Client: This site on a two-component system response regulator from the Patescibacteria group mixes greasy side chains with charges and polar loops. How does a binder cover the former without stranding the latter away from water?

The target sequence is: MYKKKILLAEDNQFILRSFKHLLSEQGYEVDTVCDGALVVSIVKEFQPDVLVLDLILPNINGFDILKELRSSKEFDTLPIIVATSLGQNEDKEIVMNLGATDYIIKSQITGKDLVDKITKVLE

The starting 91-residue minibinder is: EEEEEEEEEEITYEEVLKVVEEILEKYEKFLEVEKDNKDLKEFMELVINLRKTAKENEDDPEALKFMYRFLKFMKKELEKELEKFKKKLAQ

This is the structural model for those sequences.
């Protein structure tokens, strides 16, 4: 049986390892990227079923990555869940207008909200 | 595995809180002497919010079990990180 693939774009190494463990325990194949400049190329190589995308990344930020991915027909249906440290309504509205599939506050990451949101976007 | 059932057959809010408090105690001591680790600082904020999330889900045994497993992993990763830092300082 073929595992669903998740790409985590996050520069906090402790958070990356924790998310990877959490999602791997749920049966997903998980890869990571911490450099914003590499996200799009790794999306092309890894071909994830879901991208979990932090807005704050070195070199190229998540807003610009989201815009780039959605400007391509290749990725216009890729589920993208944006993860942020801030729960401001303005950031949520901006990322949803840019084509994010969903939005999560990182401080809620350890609850079943993240797992439920990934499950929902995959089926 | 089969050991999951024995360890987690009764996961309560108090057991989740105990793991959170253990993590916070280790961090507070470490933060007194080490302030350069922004990743660990973000982690501390996350752990504090997990206390609130666990309270909000105190009547949901599956959520508490999930949080307990996750916090145990986070504690283990924190302990590994602190051990690496201690070795670095001793050299």
């Amino acid at each position: 049986m073929y595992k669903k693939k998740i790409l985590l774009a996050e520069d906090n190494q402790f958070i990356l390892r924790s998310f990877k463990h959490l999602l791997s325990e749920q049966g997903y194949e998980v890869d990571t990227v911490c450099d914003g400049a590499l996200v799009v190329s790794i999306v092309k190589e890894f071909q994830p079923d879901v991208l979990v995308l932090d807005l704050i990344l070195p070199n190229i930020n998540g807003f610009d990555i989201l815009k780039e991915l959605r400007s391509s027909k290749e990725f216009d249906t890729l589920p993208i869940i944006v993860a942020t440290s801030l729960g401001q309504n303005e950031d949520k509205e901006i990322v949803m207008n840019l084509g994010a599939t969903d939005y999560i506050i990182k401080s809620q990451i350890t609850g079943k909200d993240l797992v439920d949101k990934i499950t929902k976007v995959l089926e | 595995e089969e050991e999951e059932e024995e360890e987690e057959e009764e996961i309560t809010y108090e057991e989740v809180l105990k793991v959170v408090e253990e993590i916070l105690e280790k961090y507070e001591k470490f933060l007194e002497v080490e302030k350069d680790n922004k990743d660990l600082k973000e982690f501390m904020e996350l752990v504090i919010n997990l206390r609130k999330t666990a309270k909000e889900n105190e009547d949901d045994p599956e959520a508490l079990k999930f949080m307990y497993r996750f916090l145990k992993f986070m504690k283990k990763e924190l302990e590994k990180e602190l051990e690496k830092f201690k070795k670095k300082l001793a050299q």

Consultant: We can judge each step against the incumbent, the best design so far. Every structure and binding effect here is a computer prediction, with nothing measured. Swaps are always in the binder, whose second and third helices face the target.

Client: Binder F73 rests on target S18 and H21. How does F73S alter recognition?

Consultant: Predicted recognition worsens. Serine hardly reaches either residue, so the loss probably comes from uncovering surface that the ring buries. The starting design stays.

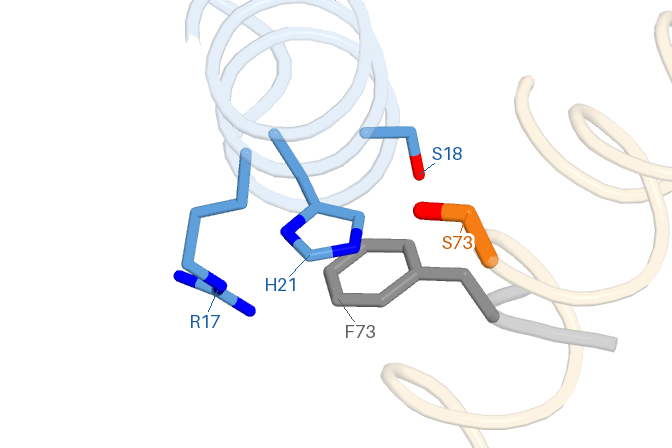
F73S beside target R17, S18 and H21, with the old side chain gray, the new one orange and target residues blue. Only one of the repeated predictions is pictured each time, with dashes for its possible hydrogen bonds; the description keeps to bonds found in a majority of the models.

Client: I'm planning L50Y and D60Q. L50 touches target T110, while D60 sits in a loop without a steady partner. What happens to binding?

Consultant: It is expected to stay about level, so neither is kept. Tyrosine retains T110 and hydrogen-bonds to the backbone of target G111; glutamine remains unengaged. The new bond may merely repay the cost of displacing water.

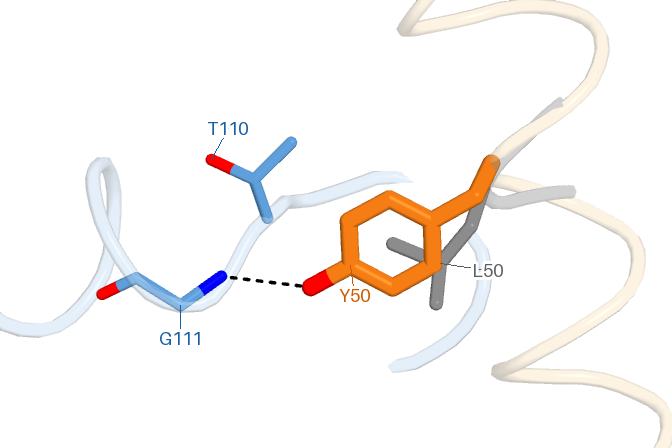
L50Y beside target T110 and G111.

Client: Take L50R with F70Y, where L50 meets target T110 and F70 meets target S18 and L22. Stronger or weaker than the incumbent?

Consultant: Weaker, by prediction. Arginine hydrogen-bonds to the target backbone at S107 and I109, and tyrosine adds a bond to S18. Burying these polar groups may cost more than their bonds return.

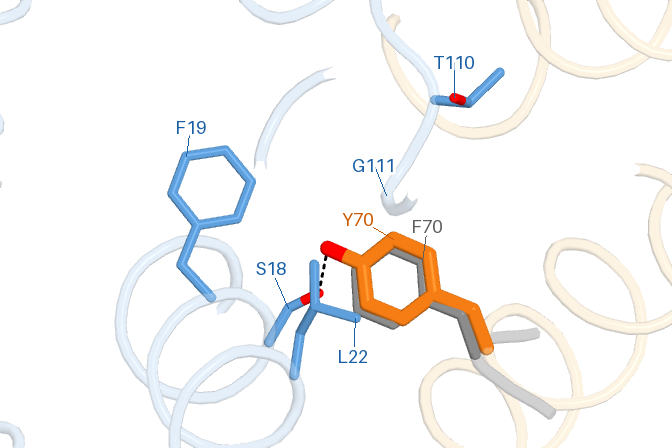
F70Y among target S18, F19, L22, T110 and G111.

Client: Is the binder improved by E42R with F70M? E42 hydrogen-bonds to target N12, touches I15 and lies near the like-charged E10; F70 covers target S18 and L22.

Consultant: It appears not; computed binding hardly changes. Arginine only grazes N12, methionine settles on target F19, and binder R69 pairs with target E25. Gains and losses may cancel, and neither swap stays.

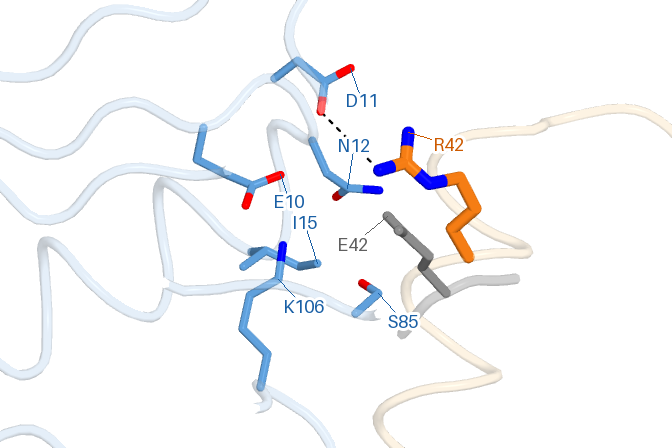
E42R near target E10, N12, I15 and K106.

Client: N49, on the second helix, leans on target S107. What's the verdict on N49Y?

Consultant: Favorable: stronger predicted binding, making this the incumbent. Tyrosine lies against target Q108 and I109, and binder T53 picks up target T110. The ring probably covers more of this loop than a short amide can.

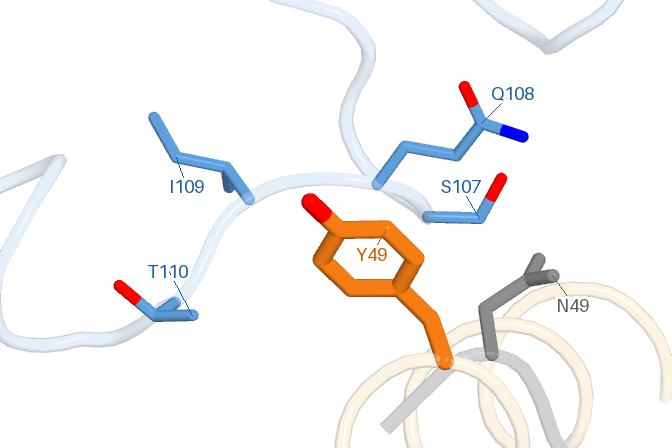
N49Y beside target S107, Q108, I109 and T110.

Client: With Y49 in place, L46 touches target S107, and F70 touches target S18, F19 and L22. How do L46I and F70L alter recognition?

Consultant: It worsens sharply in the model. Isoleucine turns to target I15, while leucine keeps only S18. Losing the ring's two hydrophobic partners is a plausible cause, though either swap could contribute.

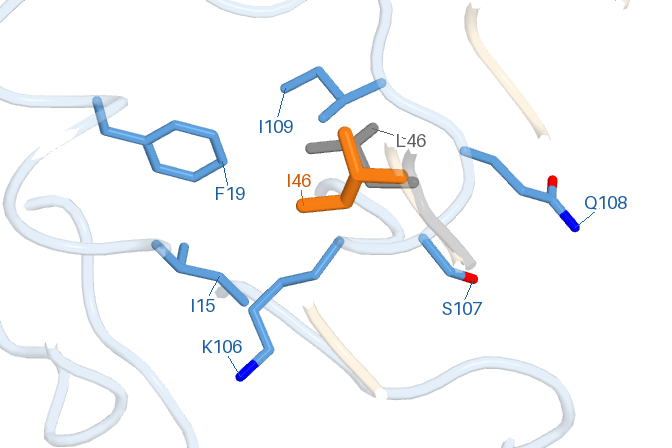
L46I near target I15, F19, K106 and S107.

Client: Suppose I introduce L46F and M74F. L46 sits against target S107, and M74 just brushes target S18. What happens to binding?

Consultant: Predicted binding falls steeply. The new rings reach target T110 and F14, respectively. Those contacts don't explain the drop, although the extra bulk might disturb how the helices seat.

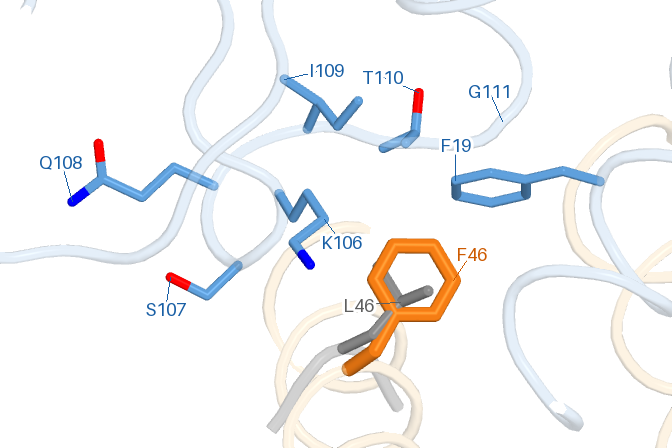
L46F near target F19, S107 and T110.

Client: L40 contacts target F14, and F73 spans target R17, S18 and H21. Is the L40Y, F73P variant stronger or weaker?

Consultant: Much weaker, as modelled. Tyrosine still meets F14, but proline holds only H21, and the salt bridge from binder E81 to target R17 disappears. Proline lacks a backbone amide hydrogen, so it may also distort the third helix.

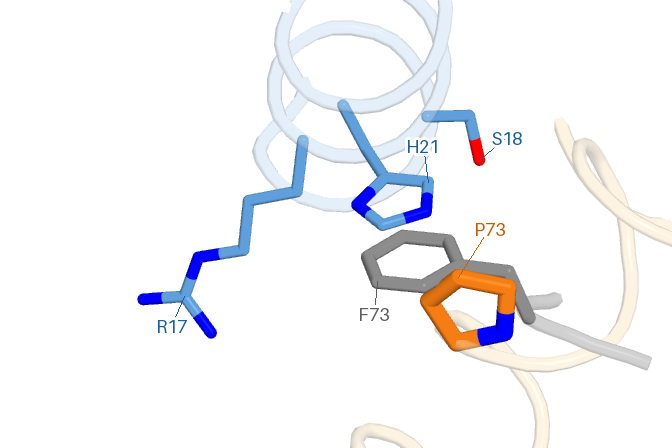
F73P beside target R17, S18 and H21.

Client: Do E45A and F73D improve the binder? E45 skims target S107, while F73 lies across target R17, S18 and H21.

Consultant: It appears not; predicted binding is far worse. Alanine likewise skims S107. Aspartate hydrogen-bonds to H21 but gives up the other two, suggesting that a short, charged group is a poor replacement for broad nonpolar cover.

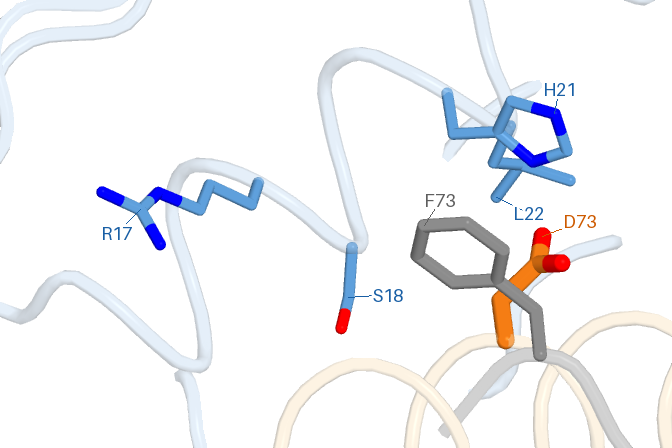
F73D beside target R17, S18, H21 and L22.

Client: In the incumbent, E42 hydrogen-bonds to target N12 and S85 and forms a salt bridge with K106. F70 covers target S18, F19 and L22. What's the verdict on E42Q with F70L?

Consultant: Unfavorable: much weaker computed binding. Glutamine preserves the hydrogen bonds but loses the bridge, and leucine again reaches only S18. Two large losses sharing F70L cast suspicion on it, though neither isolates it.

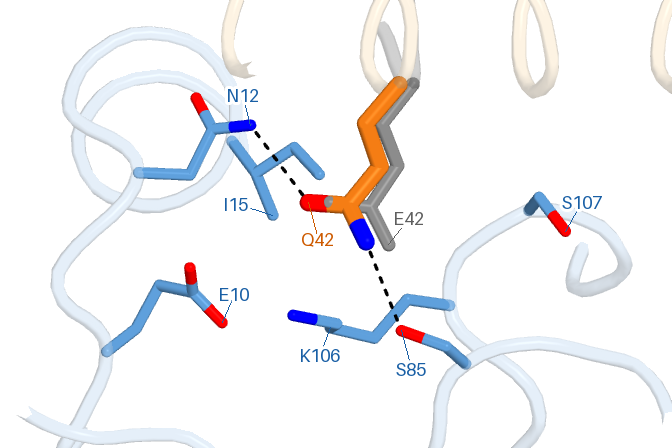
E42Q among target E10, N12, S85 and K106.

Client: E45 and E77 only graze target S107 and R17, respectively. How do E45F and E77A alter recognition?

Consultant: Modelled recognition worsens. Alanine nestles against R17, but phenylalanine finds no lasting partner. The binder's second helix also loses its bridge to target K106 and contacts with I109 and T110, so the trouble may lie along that helix.

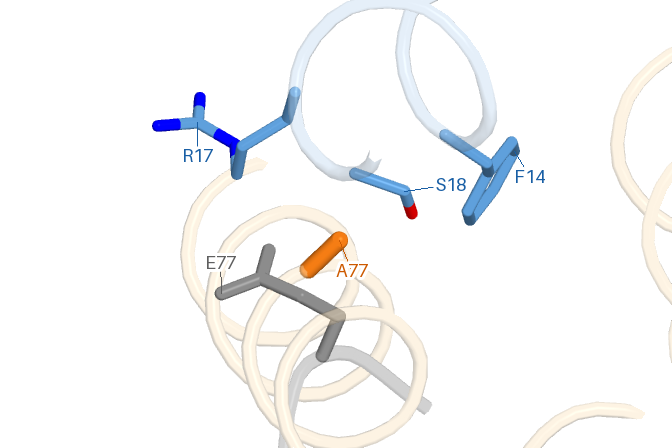
E77A beside target F14, R17 and S18.

Client: I'm considering Y49F with E77K. Y49 rests on target Q108 and I109, and E77 scarcely reaches target R17. What happens to binding?

Consultant: It is predicted to decrease. Phenylalanine keeps both loop contacts. Lysine touches target F14 and R17, putting two positive charges together, and binder E81 loses its bridge to R17. Repulsion seems likely, though the missing hydroxyl could matter too.

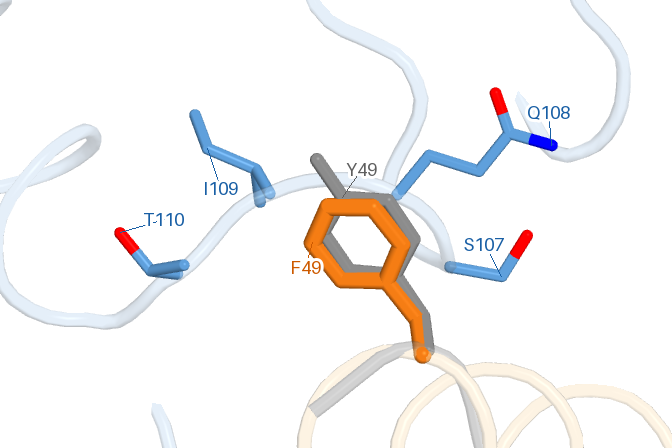
Y49F beside target S107, Q108, I109 and T110.

Client: L46 meets target S107, while E81 touches target F14 and pairs with R17. Does L46Q with E81V give a stronger or weaker binder?

Consultant: A far weaker one, by prediction. Glutamine hydrogen-bonds to the backbone of target K106; valine keeps F14 but cannot form a salt bridge. Burying an amide and removing a charge pair could each be costly.

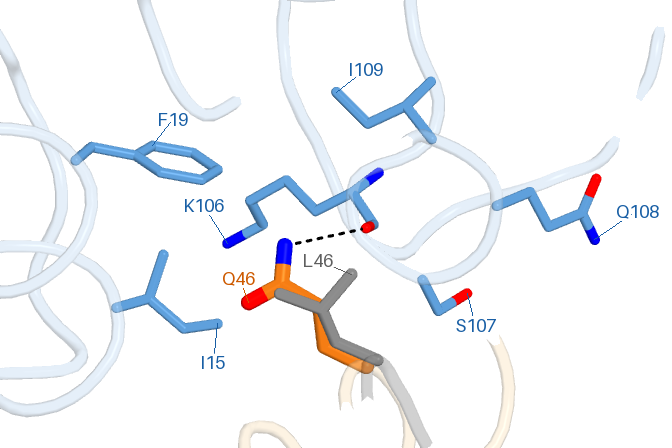
L46Q near target I15, F19, K106 and S107.

Client: K84, on the third helix, has no steady contact with the target. Is the binder improved by K84D?

Consultant: It appears not; expected binding is about the same. Aspartate finds no partner either, which probably explains why reversing the charge matters so little. The N49Y design remains the incumbent.

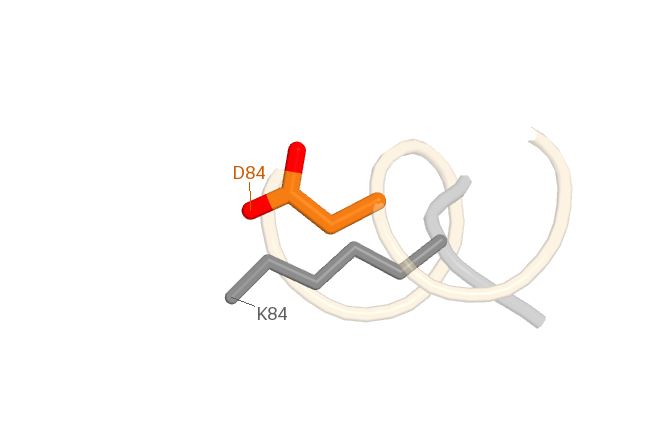
K84D, with no target residue close enough to be drawn.

Client: F66 sits against target L22, G111 and K112, and L78 brushes target F14. What's the verdict on F66Y with L78R?

Consultant: Unfavorable: far weaker predicted binding. The binder cannot be placed reliably, so there are no new contacts to interpret. Added polarity near two greasy patches might be responsible, but that is conjecture.

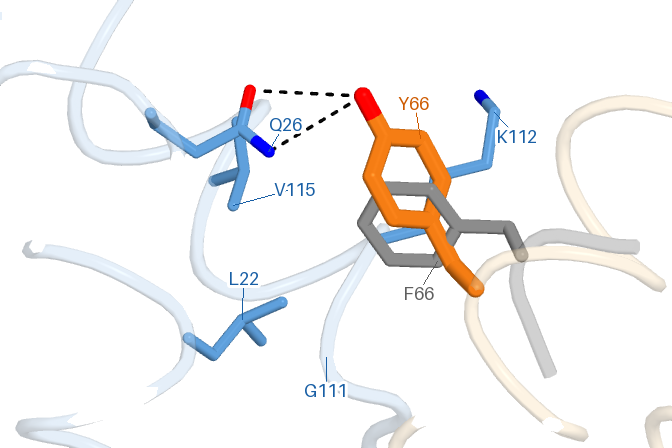
F66Y near target L22, Q26, G111, K112 and V115.

Client: F43 touches target F14, and F73 covers target R17, S18 and H21. How do F43L and F73T alter recognition?

Consultant: It is computed to worsen. Leucine retains F14 and threonine retains S18 and H21, but binder E81 loses its bridge to R17. Both replacements are smaller and may bury less nonpolar surface.

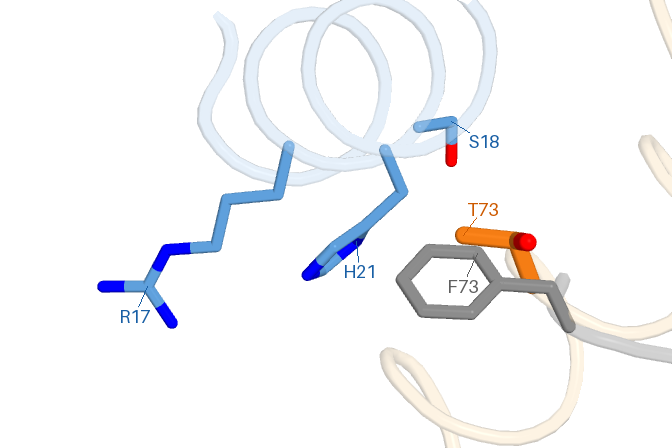
F73T beside target R17, S18 and H21.

Client: Say I introduce L46M and F73A, where L46 contacts target S107 and F73 contacts target R17, S18 and H21. What happens to binding?

Consultant: It drops greatly in the model. Methionine reaches target I15 and F19, while alanine touches only H21. Alanine is probably too small to replace the ring, though methionine may share the blame.

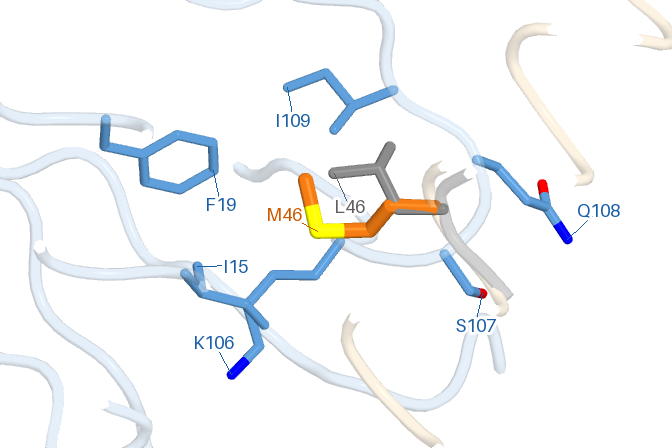
L46M near target I15, F19, K106 and S107.

Client: What about L40A with F73I? L40 lies on target F14, and F73 on target R17, S18 and H21. Stronger or weaker?

Consultant: Stronger, as predicted, and both join Y49 in the incumbent. Alanine still touches F14. Isoleucine holds S18 and H21 and adds target L22, while binder E77 gains a hydrogen bond to H21. A branched hydrocarbon may fit well against L22, but the two swaps can't be credited separately.

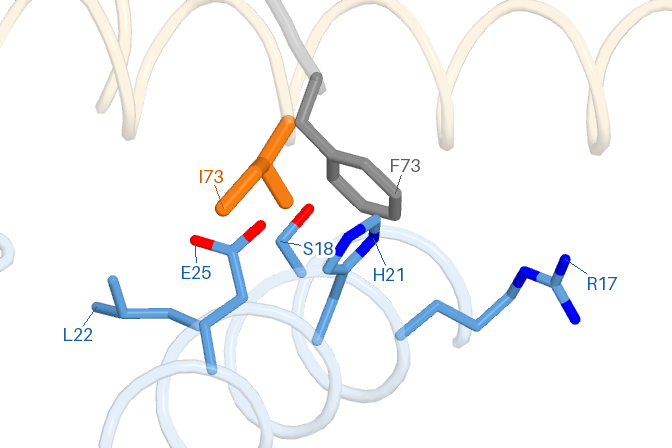
F73I among target R17, S18, H21, L22 and E25.

Client: Now A40 touches target F14, while E77 forms a salt bridge with target R17 and a hydrogen bond with H21. Do A40L and E77A improve the binder?

Consultant: It appears so; predicted binding strengthens, and both are kept. The restored leucine meets F14, and alanine fits against target R17 and S18. Binder E81 still pairs with R17, perhaps making E77 dispensable. Since E77A also appears in a losing pair with E45F, its value may depend on its surroundings.

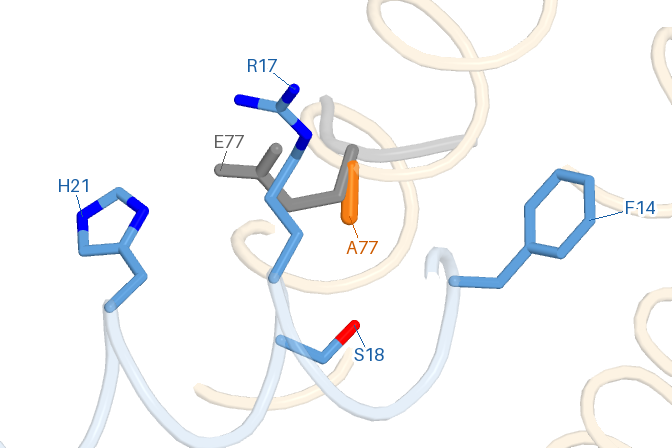
E77A beside target F14, R17, S18 and H21.

Client: Which design comes out best overall?

Consultant: That one, with far better predicted binding than the start and a confidently modelled interface. It carries N49Y, F73I and E77A, with position 40 back to leucine.

Its sequence is: EEEEEEEEEEITYEEVLKVVEEILEKYEKFLEVEKDNKDLKEFMELVIYLRKTAKENEDDPEALKFMYRFLKIMKKALEKELEKFKKKLAQ

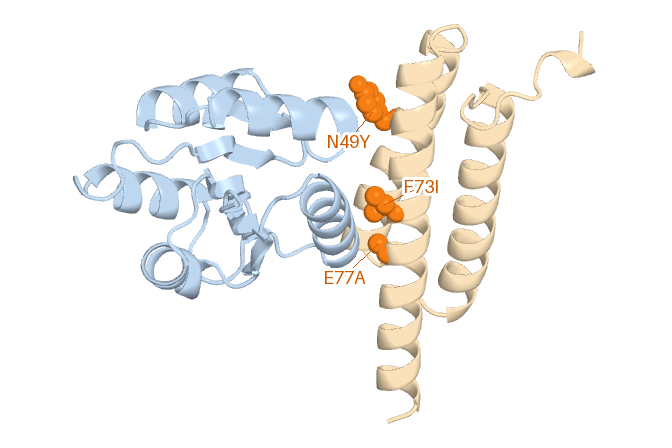
The whole final complex, with the target pale blue, the binder pale orange and side chains that differ from the start as orange spheres.

Client: So what does this target want from a binder?

Consultant: The predictions favor nonpolar cover flanked by matched charges. On the binder's second helix, that means L40 and F43 against target F14, leucines at 46 and 50 along the target's S107 to T110 loop, and tyrosine at 49 over Q108 and I109, the only gain traced to a single swap. On the third helix, they favor phenylalanines at 66 and 70 and isoleucine at 73 around target L22, with room for a small alanine at 77. Binder E42, R69 and E81 supply salt bridges to target K106, E25 and R17, respectively.

They argue against small, polar or helix-breaking residues at binder position 73, leucine at 70, replacing L46, and a positive charge at 77 beside target R17. Most of those warnings come from paired swaps, so individual blame is uncertain. Nor do the predictions reliably reward an extra hydrogen bond, especially when it comes at the expense of nonpolar contact.